Client: The target is a DUF5105 domain-containing protein from Actinomycetota.

Target sequence: MNKLAKLGTVLIALALAATVTGCSTAEQESEKASPSEVAPLYLEAMRGNVAGLKEYNPDTELTEEGVFGSANTSFLETLGVSATAEQEAQLTEAMLAGLSKVEYTIIDEQVDGENATVTVALRGLDLSSSLETQFATIGGRMTDDTDDKTVVAIVDKAWRKAPLVAEPTEVEMPFIAVSDGRWIADPQGTAAYSSAYVKLGG

Starting minibinder: MTKEELFKKVVDIFAEELDLNEEQRKELLELLREKIDPSNFKRAPAQIIVYGMRFSPGDLGPLVEINKKLRKLFKEYKKENQ

In silico complex, binder last:
Amino acid sequence: MNKLAKLGTVLIALALAATVTGCSTAEQESEKASPSEVAPLYLEAMRGNVAGLKEYNPDTELTEEGVFGSANTSFLETLGVSATAEQEAQLTEAMLAGLSKVEYTIIDEQVDGENATVTVALRGLDLSSSLETQFATIGGRMTDDTDDKTVVAIVDKAWRKAPLVAEPTEVEMPFIAVSDGRWIADPQGTAAYSSAYVKLGG
Amino acid sequence: MTKEELFKKVVDIFAEELDLNEEQRKELLELLREKIDPSNFKRAPAQIIVYGMRFSPGDLGPLVEINKKLRKLFKEYKKENQ
Repeated sequence: MNKLAKLGTVLIALALAATVTGCSTAEQESEKASPSEVAPLYLEAMRGNVAGLKEYNPDTELTEEGVFGSANTSFLETLGVSATAEQEAQLTEAMLAGLSKVEYTIIDEQVDGENATVTVALRGLDLSSSLETQFATIGGRMTDDTDDKTVVAIVDKAWRKAPLVAEPTEVEMPFIAVSDGRWIADPQGTAAYSSAYVKLGG
Repeated sequence: MTKEELFKKVVDIFAEELDLNEEQRKELLELLREKIDPSNFKRAPAQIIVYGMRFSPGDLGPLVEINKKLRKLFKEYKKENQ
């Protein structure tokens, strides 16, 4: 049995491989990141930390706004509000400040040939509860003639002050092996795990 | 129209768009009575959408249509109570 492959190749060998080796053997295939080791790159991107994922998969569609970019626009539309480009940028910052609090734990990995699934326990934002709170407090100052700015402030504060959901949600992240042997998150599976980052409604 | 009549019309709008059962209709009506001041014509429709999201989890599309109907309803309510 190869001690290097057994004794911590999952975590320590990746760090050491970045420092000391360009691998080209069968042992180097065992040093490639497992789906469970890759999943945090995608999960961190959803928290607003995209640099690791961009280095790992430069063709990724995940950006700070990519998966959630229309969320504030669509949500404001349900509230009857048009935001300026400046207010949309403000809300994106608020959204990322909230999302940076999301917690996750990798709990399982299953590999079937060129497909894999990583199961993750996610504690996302309870945005619904936060919105109710902010409408109850800030919304008391709304009038018919000034209110889009107030609704934007409510949504901004709702993002920034959203608590985590009390109970984790278990979600599945599907992965595909690509021709160079790396595991890439299946883009068609993004909604399954990204939807757990934000609770809206019941 | 009265406050109670307004709230029942709000429940009808949600029920039509979301196919609410009797328990959901009752839950929404109680939320409206407890949480909504309908005299705040700008806040009330938006606040109603926030509470009603629980009846359309993960799907904002029907809520856009509901908001349009709520704005019309609240215009009528405001006009009748001037």

Consultant: Every structure and binding effect we discuss is computed, not measured.

Client: What does Asn40Val + Gln47Asn + Val50Thr do to the binder?

Consultant: The predicted effect is negative. Binder Val50, in helix 3, rests against target Leu131, Glu132 and Phe135, whereas threonine keeps only Phe135. Val40 and Asn47 gain contacts along the target's loop around Met142, so the cost may lie in putting a hydroxyl on a largely hydrophobic patch.

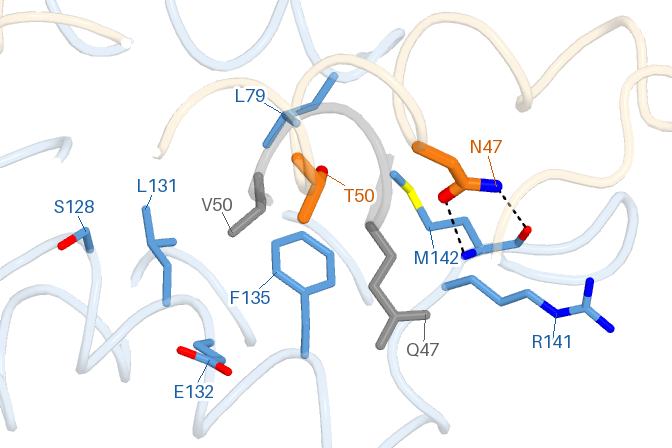
Binder changes Val50Thr and Gln47Asn near target Leu131, Phe135 and Met142, with old side chains gray, new ones orange and target residues blue. These views use one predicted model apiece and draw its polar contacts as dashes; a bond that most other predictions lack is treated as absent in the text.

Client: And Lys42Tyr + Gln47Ile + Arg54Asn?

Consultant: This mutant has a negative predicted effect, and its placement is uncertain. In the starting design, binder Lys42 makes a backbone hydrogen bond to target Asp144, and Arg54 forms a salt bridge with target Glu132. Short, neutral asparagine cannot replace that charge pair, which may contribute.

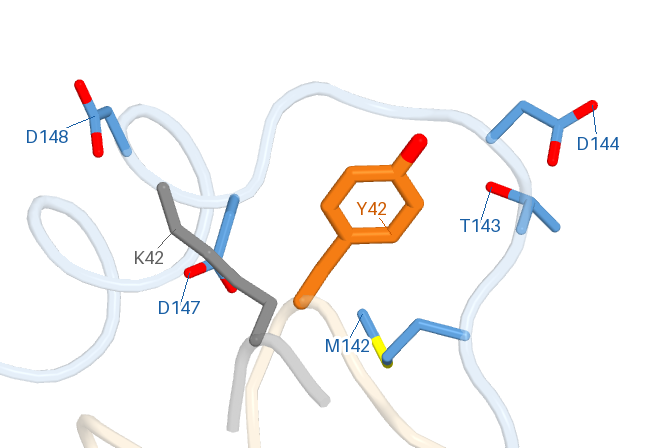
Binder change Lys42Tyr near target Asp144, Asp147 and Asp148.

Client: What about Lys42Glu + Leu60Val + Leu63Tyr?

Consultant: Strongly negative, by prediction, with no reliable docking. Both leucines belong to binder helix 4 and lie against target Thr78, with Leu60 also meeting Ser74. Reshaping them may spoil that fit, while Glu42 could be repelled by the target's nearby aspartates.

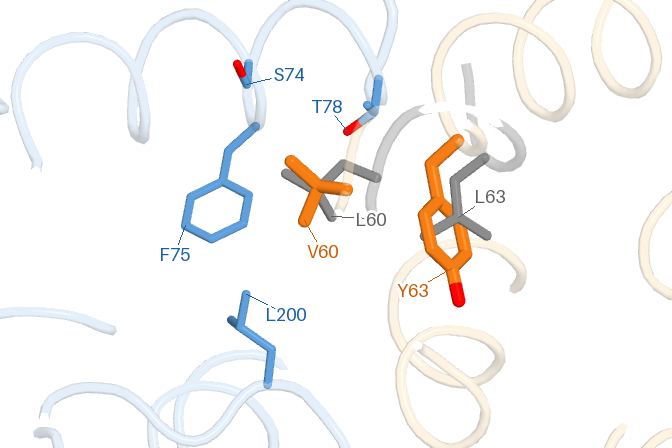
Binder changes Leu60Val and Leu63Tyr near target Ser74, Phe75 and Thr78.

Client: How does Ala46Glu + Arg54Gln + Leu60Val fare?

Consultant: The prediction is negative. Binder Ala46 nestles against target Leu79 and Phe135; glutamate loses Phe135 and brings charge to a greasy surface. Gln54 gives up the salt bridge to target Glu132, meeting Leu200 and Gly201 instead. Val60 keeps leucine's partners, so I suspect the other two changes.

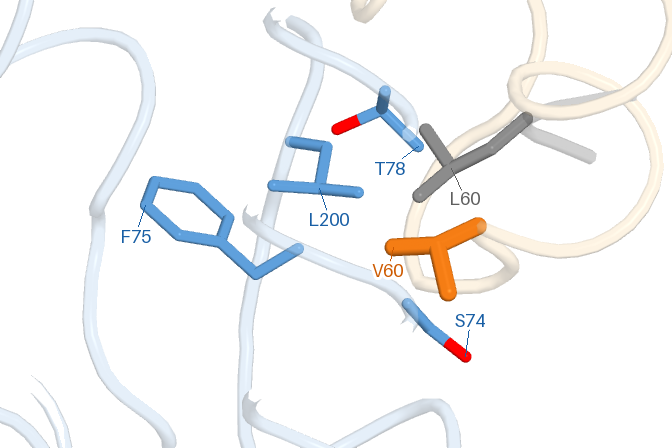
Binder change Leu60Val beside target Ser74 and Thr78.

Client: What happens with Asn40Tyr + Arg43Asn + Pro57Ile?

Consultant: Its predicted effect is negative. Binder Asn43 keeps arginine's contact with target Met142 and hydrogen-bonds to the backbone of Thr143, which Tyr40 also touches. Ile57 loses proline's faint contact with the target's C-terminus. These contacts don't explain the decline.

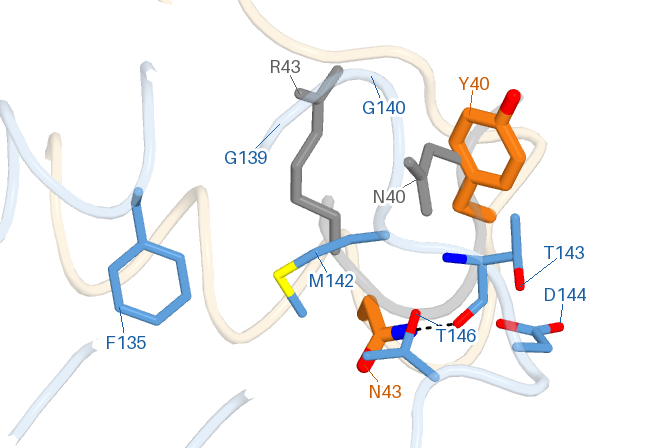
Binder changes Arg43Asn and Asn40Tyr near target Met142 and Thr143.

Client: And Arg43Tyr + Gln47Lys + Val64Lys?

Consultant: The predicted effect is strongly positive, and this becomes the working design. Where binder Arg43 lay against only target Met142, tyrosine covers Met142, Thr146 and Val151 and hydrogen-bonds to Thr146 and Asp148. Lys47 settles against target Phe135. In helix 4, Lys64 keeps valine's contact with target Thr78, adding a hydrogen bond to Ser74 and a salt bridge to Glu77. A broad ring and a long side chain with a charged tip plausibly both help, though their shares are unknown.

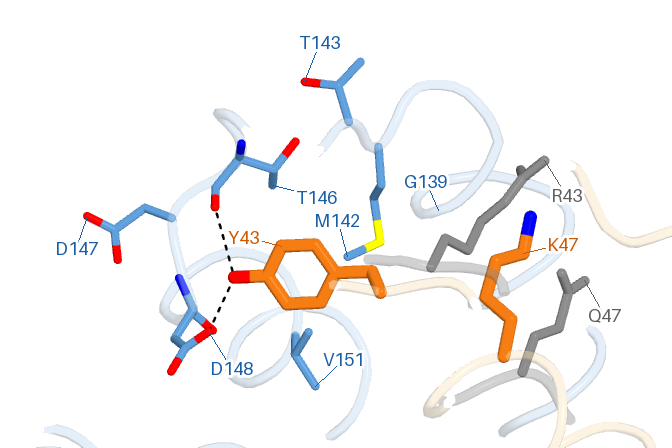
Binder changes Arg43Tyr and Gln47Lys with target Met142, Thr146, Asp148 and Val151.

Client: What does Tyr43Phe + Tyr51Leu + Asn67Ser do to that design?

Consultant: It is neutral in the predictions, so nothing carries forward. Binder Phe43 loses tyrosine's hydrogen bonds but covers the same target residues, plus Thr143. Leu51 only grazes target Glu132, where tyrosine sat firmly, and Ser67 hydrogen-bonds to the backbone of target Thr78. The ring at 43 may matter more here than its hydroxyl.

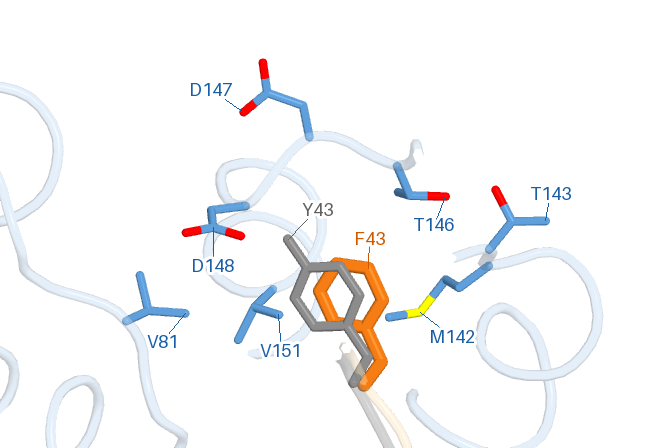
Binder change Tyr43Phe among target Met142, Thr143, Thr146 and Val151.

Client: How about Phe41Ser + Lys47Glu + Asn67Gln?

Consultant: Again the predicted effect is neutral, and the working design stays. Binder Ser41 loses phenylalanine's packing and backbone hydrogen bond with target Asp144. Glu47 retains target Phe135 and adds Met142, while Gln67 extends from target Thr78 to Gly80. Gains and losses may cancel.

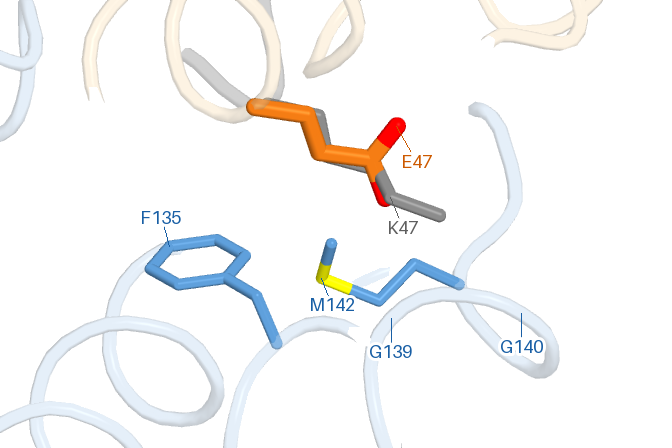
Binder change Lys47Glu beside target Phe135 and Met142.

Client: And Lys35Asn + Lys47Gln + Asn67Gln?

Consultant: This one has a positive predicted effect and becomes the working design. Binder position 35, in helix 2, has no lasting target contact either way. Gln47, the original residue, stays against target Phe135, and the longer Gln67 reaches Gly80 as well as Thr78. Binder Lys42 trades target Asp144 for a salt bridge with Asp148, and Tyr43 now lies against Phe135, hydrogen-bonding to its backbone. Since Gln67 also appears in a neutral mutant, I can't credit it alone.

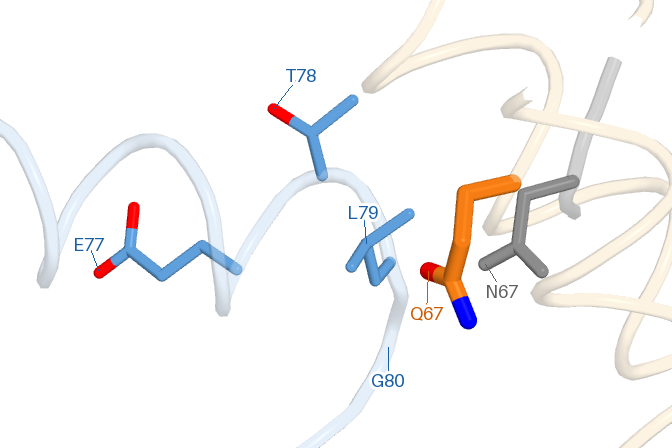
Binder change Asn67Gln beside target Thr78 and Gly80.

Client: What comes of Tyr43Phe + Leu63Phe + Gln67Glu?

Consultant: A strongly negative predicted effect. Binder Phe43 loses tyrosine's backbone bonds to target Phe135 and Gly139 and shifts toward Thr143. Phe63 presses more closely on target Thr78, Glu67 loses Gly80, and binder Lys64 lets go of Ser74 and Thr78. Phe43 is tolerated in an earlier mutant, so disturbance of helix 4 may matter here.

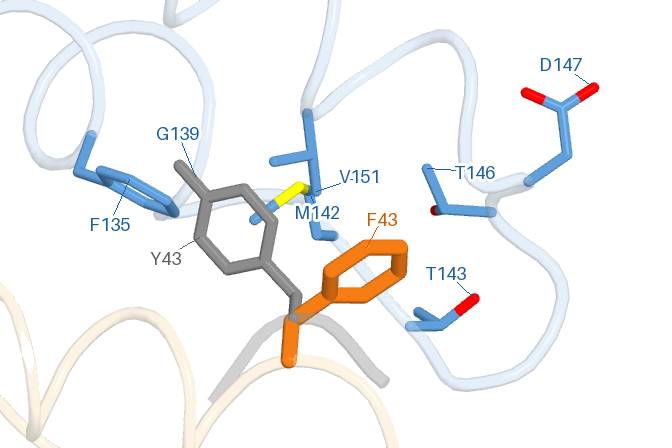
Binder change Tyr43Phe near target Phe135, Gly139 and Met142.

Client: And Asn40Glu + Tyr43Gln + Ala46Gln?

Consultant: The prediction is strongly negative here too. Binder Glu40 loses asparagine's hold on target Met142 and Thr143. Gln43 keeps only Gly139 and Met142 from tyrosine's wide footprint, and Gln46 swaps alanine's contact with target Val151 for Leu79. Losing the ring while enlarging a small, snug residue probably harms the fit.

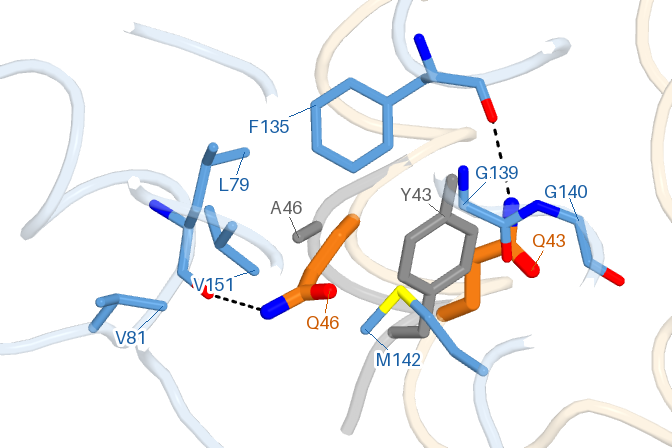
Binder changes Tyr43Gln and Ala46Gln near target Leu79, Phe135 and Met142.

Client: What about Ala46Asn + Ile49Tyr + Arg54Glu?

Consultant: Its predicted effect is strongly negative, and no dependable complex emerges. In the working design, binder Ala46 meets target Phe135 and Val151, and Ile49 meets Thr78 and Leu79. Larger, more polar replacements may not fit, and Glu54 would face target Glu132 with a like charge.

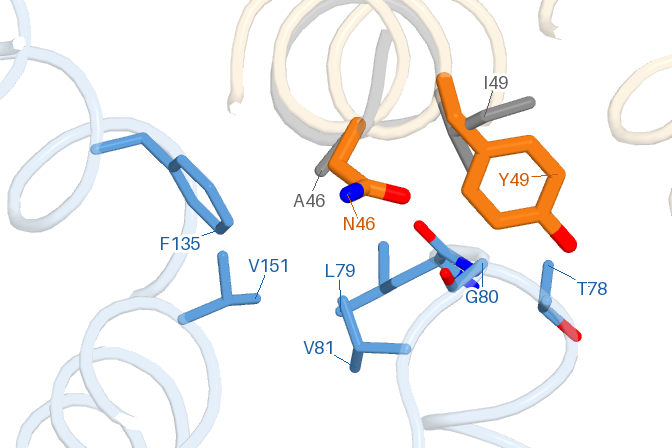
Binder changes Ile49Tyr and Ala46Asn, overlaid on the working design's pose, near target Thr78, Leu79 and Phe135.

Client: How does Val50Gln + Tyr51Gln + Leu60Ile do?

Consultant: The predicted effect is strongly negative, with the binding position unresolved. Glutamines replace binder Val50, on the target's Leu131 and Phe135 patch, and Tyr51, against Glu132, presumably giving up nonpolar packing. Isoleucine's branching may also disturb binder Leu60's fit on target Phe75.

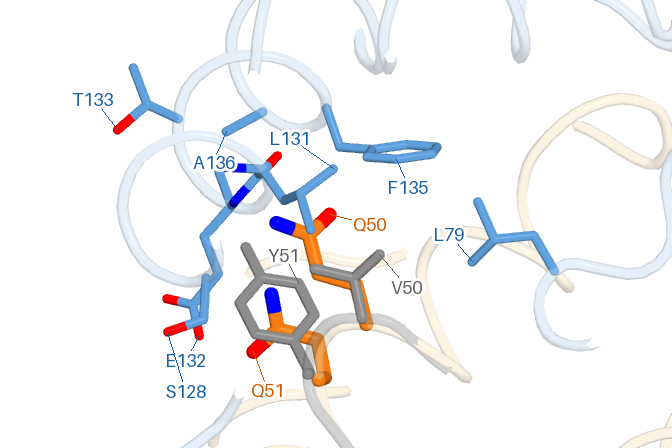
Binder changes Val50Gln and Tyr51Gln, overlaid on the working design's pose, near target Leu131, Glu132 and Phe135.

Client: And Val50Ala + Leu60Ile + Leu63Ile?

Consultant: Strongly negative again in the predictions. Binder Ala50 touches target Phe135 but no longer reaches Leu131 or Glu132. Ile60 leaves target Phe75 for Thr78, where Ile63 also sits, and binder Tyr43 moves off Phe135. All three replacements are nonpolar, which suggests that size and shape count too.

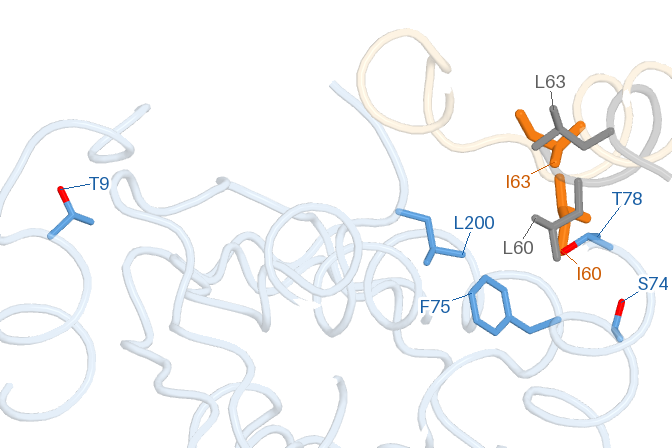
Binder changes Leu60Ile and Leu63Ile near target Phe75 and Thr78.

Client: What does Phe41Ser + Tyr51Leu + Gln67Ser give?

Consultant: A negative predicted effect. Binder Ser41 gains hydrogen bonds to target Asp144, but Leu51 loosens on Glu132, and Ser67 trades packing on Thr78 and Gly80 for a bond to Thr78's backbone. Binder Lys42 loses target Asp148, and Tyr43 loses Phe135. Each new residue also occurs in a neutral mutant, so context appears to matter.

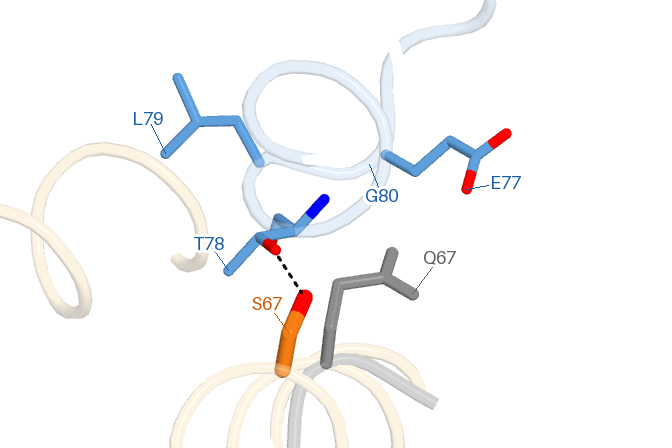
Binder change Gln67Ser near target Thr78 and Gly80.

Client: And Tyr43Phe + Ile49Asn + Asp59Ser?

Consultant: The predicted effect is strongly negative, and the binder cannot be placed reliably. Its Asp59 is a loop residue without a stable target contact, and Phe43, which lacks the hydrogen-bonding hydroxyl, has a mixed history. I suspect Asn49, which puts an amide where isoleucine covers target Thr78 and Leu79.

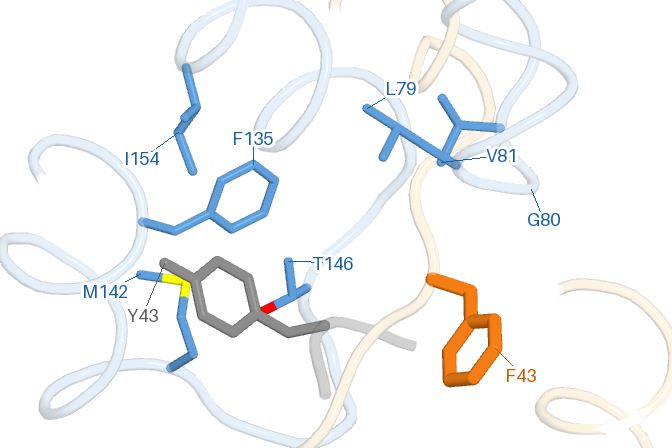
Binder change Tyr43Phe, overlaid on the working design's pose, near target Phe135, Met142 and Ile154.

Client: What about Phe41Lys + Lys64Val + Gln67Asn?

Consultant: The prediction is negative. Binder position 41 stays clear of the target, while the other two changes restore starting residues. Val64 touches target Glu77 and Thr78 but cannot make lysine's hydrogen bond to Ser74, and Asn67 only brushes Thr78 through Gly80. Binder Ile49 also loses Thr78, and Leu60 loses Phe75. Longer polar side chains seem to suit this edge.

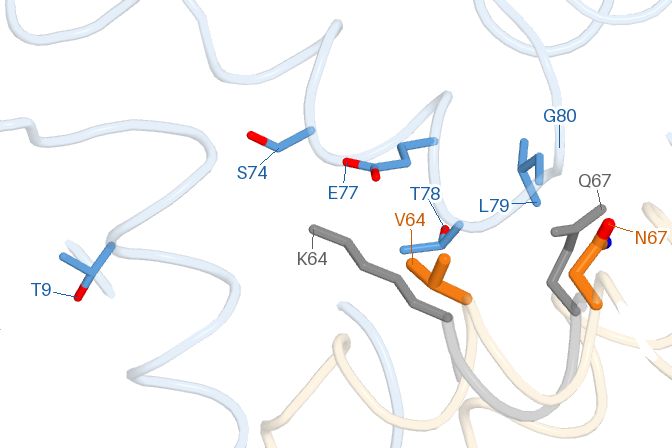
Binder changes Gln67Asn and Lys64Val near target Ser74, Thr78 and Gly80.

Client: Which design is best overall?

Consultant: The working design, which differs from the start by Lys35Asn + Arg43Tyr + Val64Lys + Asn67Gln. Its predicted binding is far better, and its interface is modelled with confidence.

Final sequence: MTKEELFKKVVDIFAEELDLNEEQRKELLELLRENIDPSNFKYAPAQIIVYGMRFSPGDLGPLKEIQKKLRKLFKEYKKENQ

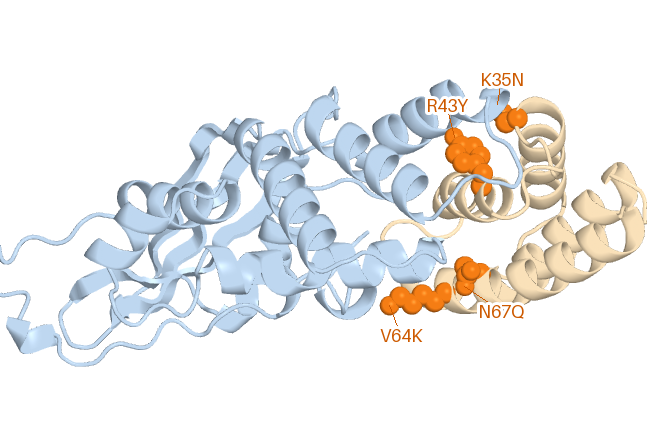
The whole final complex, with the target pale blue, the binder pale orange and side chains that differ from the start as orange spheres.

Client: So what does this target want from a binder?

Consultant: The predictions favor a close nonpolar fit along binder helix 3, with polar contacts around it, though every mutant combines changes and single positions remain inferences. Binder position 43 suits an aromatic ring, preferably tyrosine, spanning target Phe135, Gly139, Met142, Thr146 and Ile154. Small Ala46 fits against target Phe135 and Val151, Ile49 covers Thr78 and Leu79, and Val50 fills the patch at Leu131 and Phe135. In helix 4, Leu60 rests on target Phe75.

Around that core, they favor binder Lys42 and Arg54 opposite target Asp148 and Glu132, Asn40 at Thr143, Lys64 reaching Ser74, and Gln67 across Thr78 and Gly80. Binder position 47 seems tolerant, taking glutamine, lysine or glutamate.

The things to avoid, by these predictions, are larger polar residues at binder position 46, polar ones at 49 and 50, shrinking Val50, reshaping Leu60 or Leu63, and negative charge at 42 or 54, where the target is already acidic.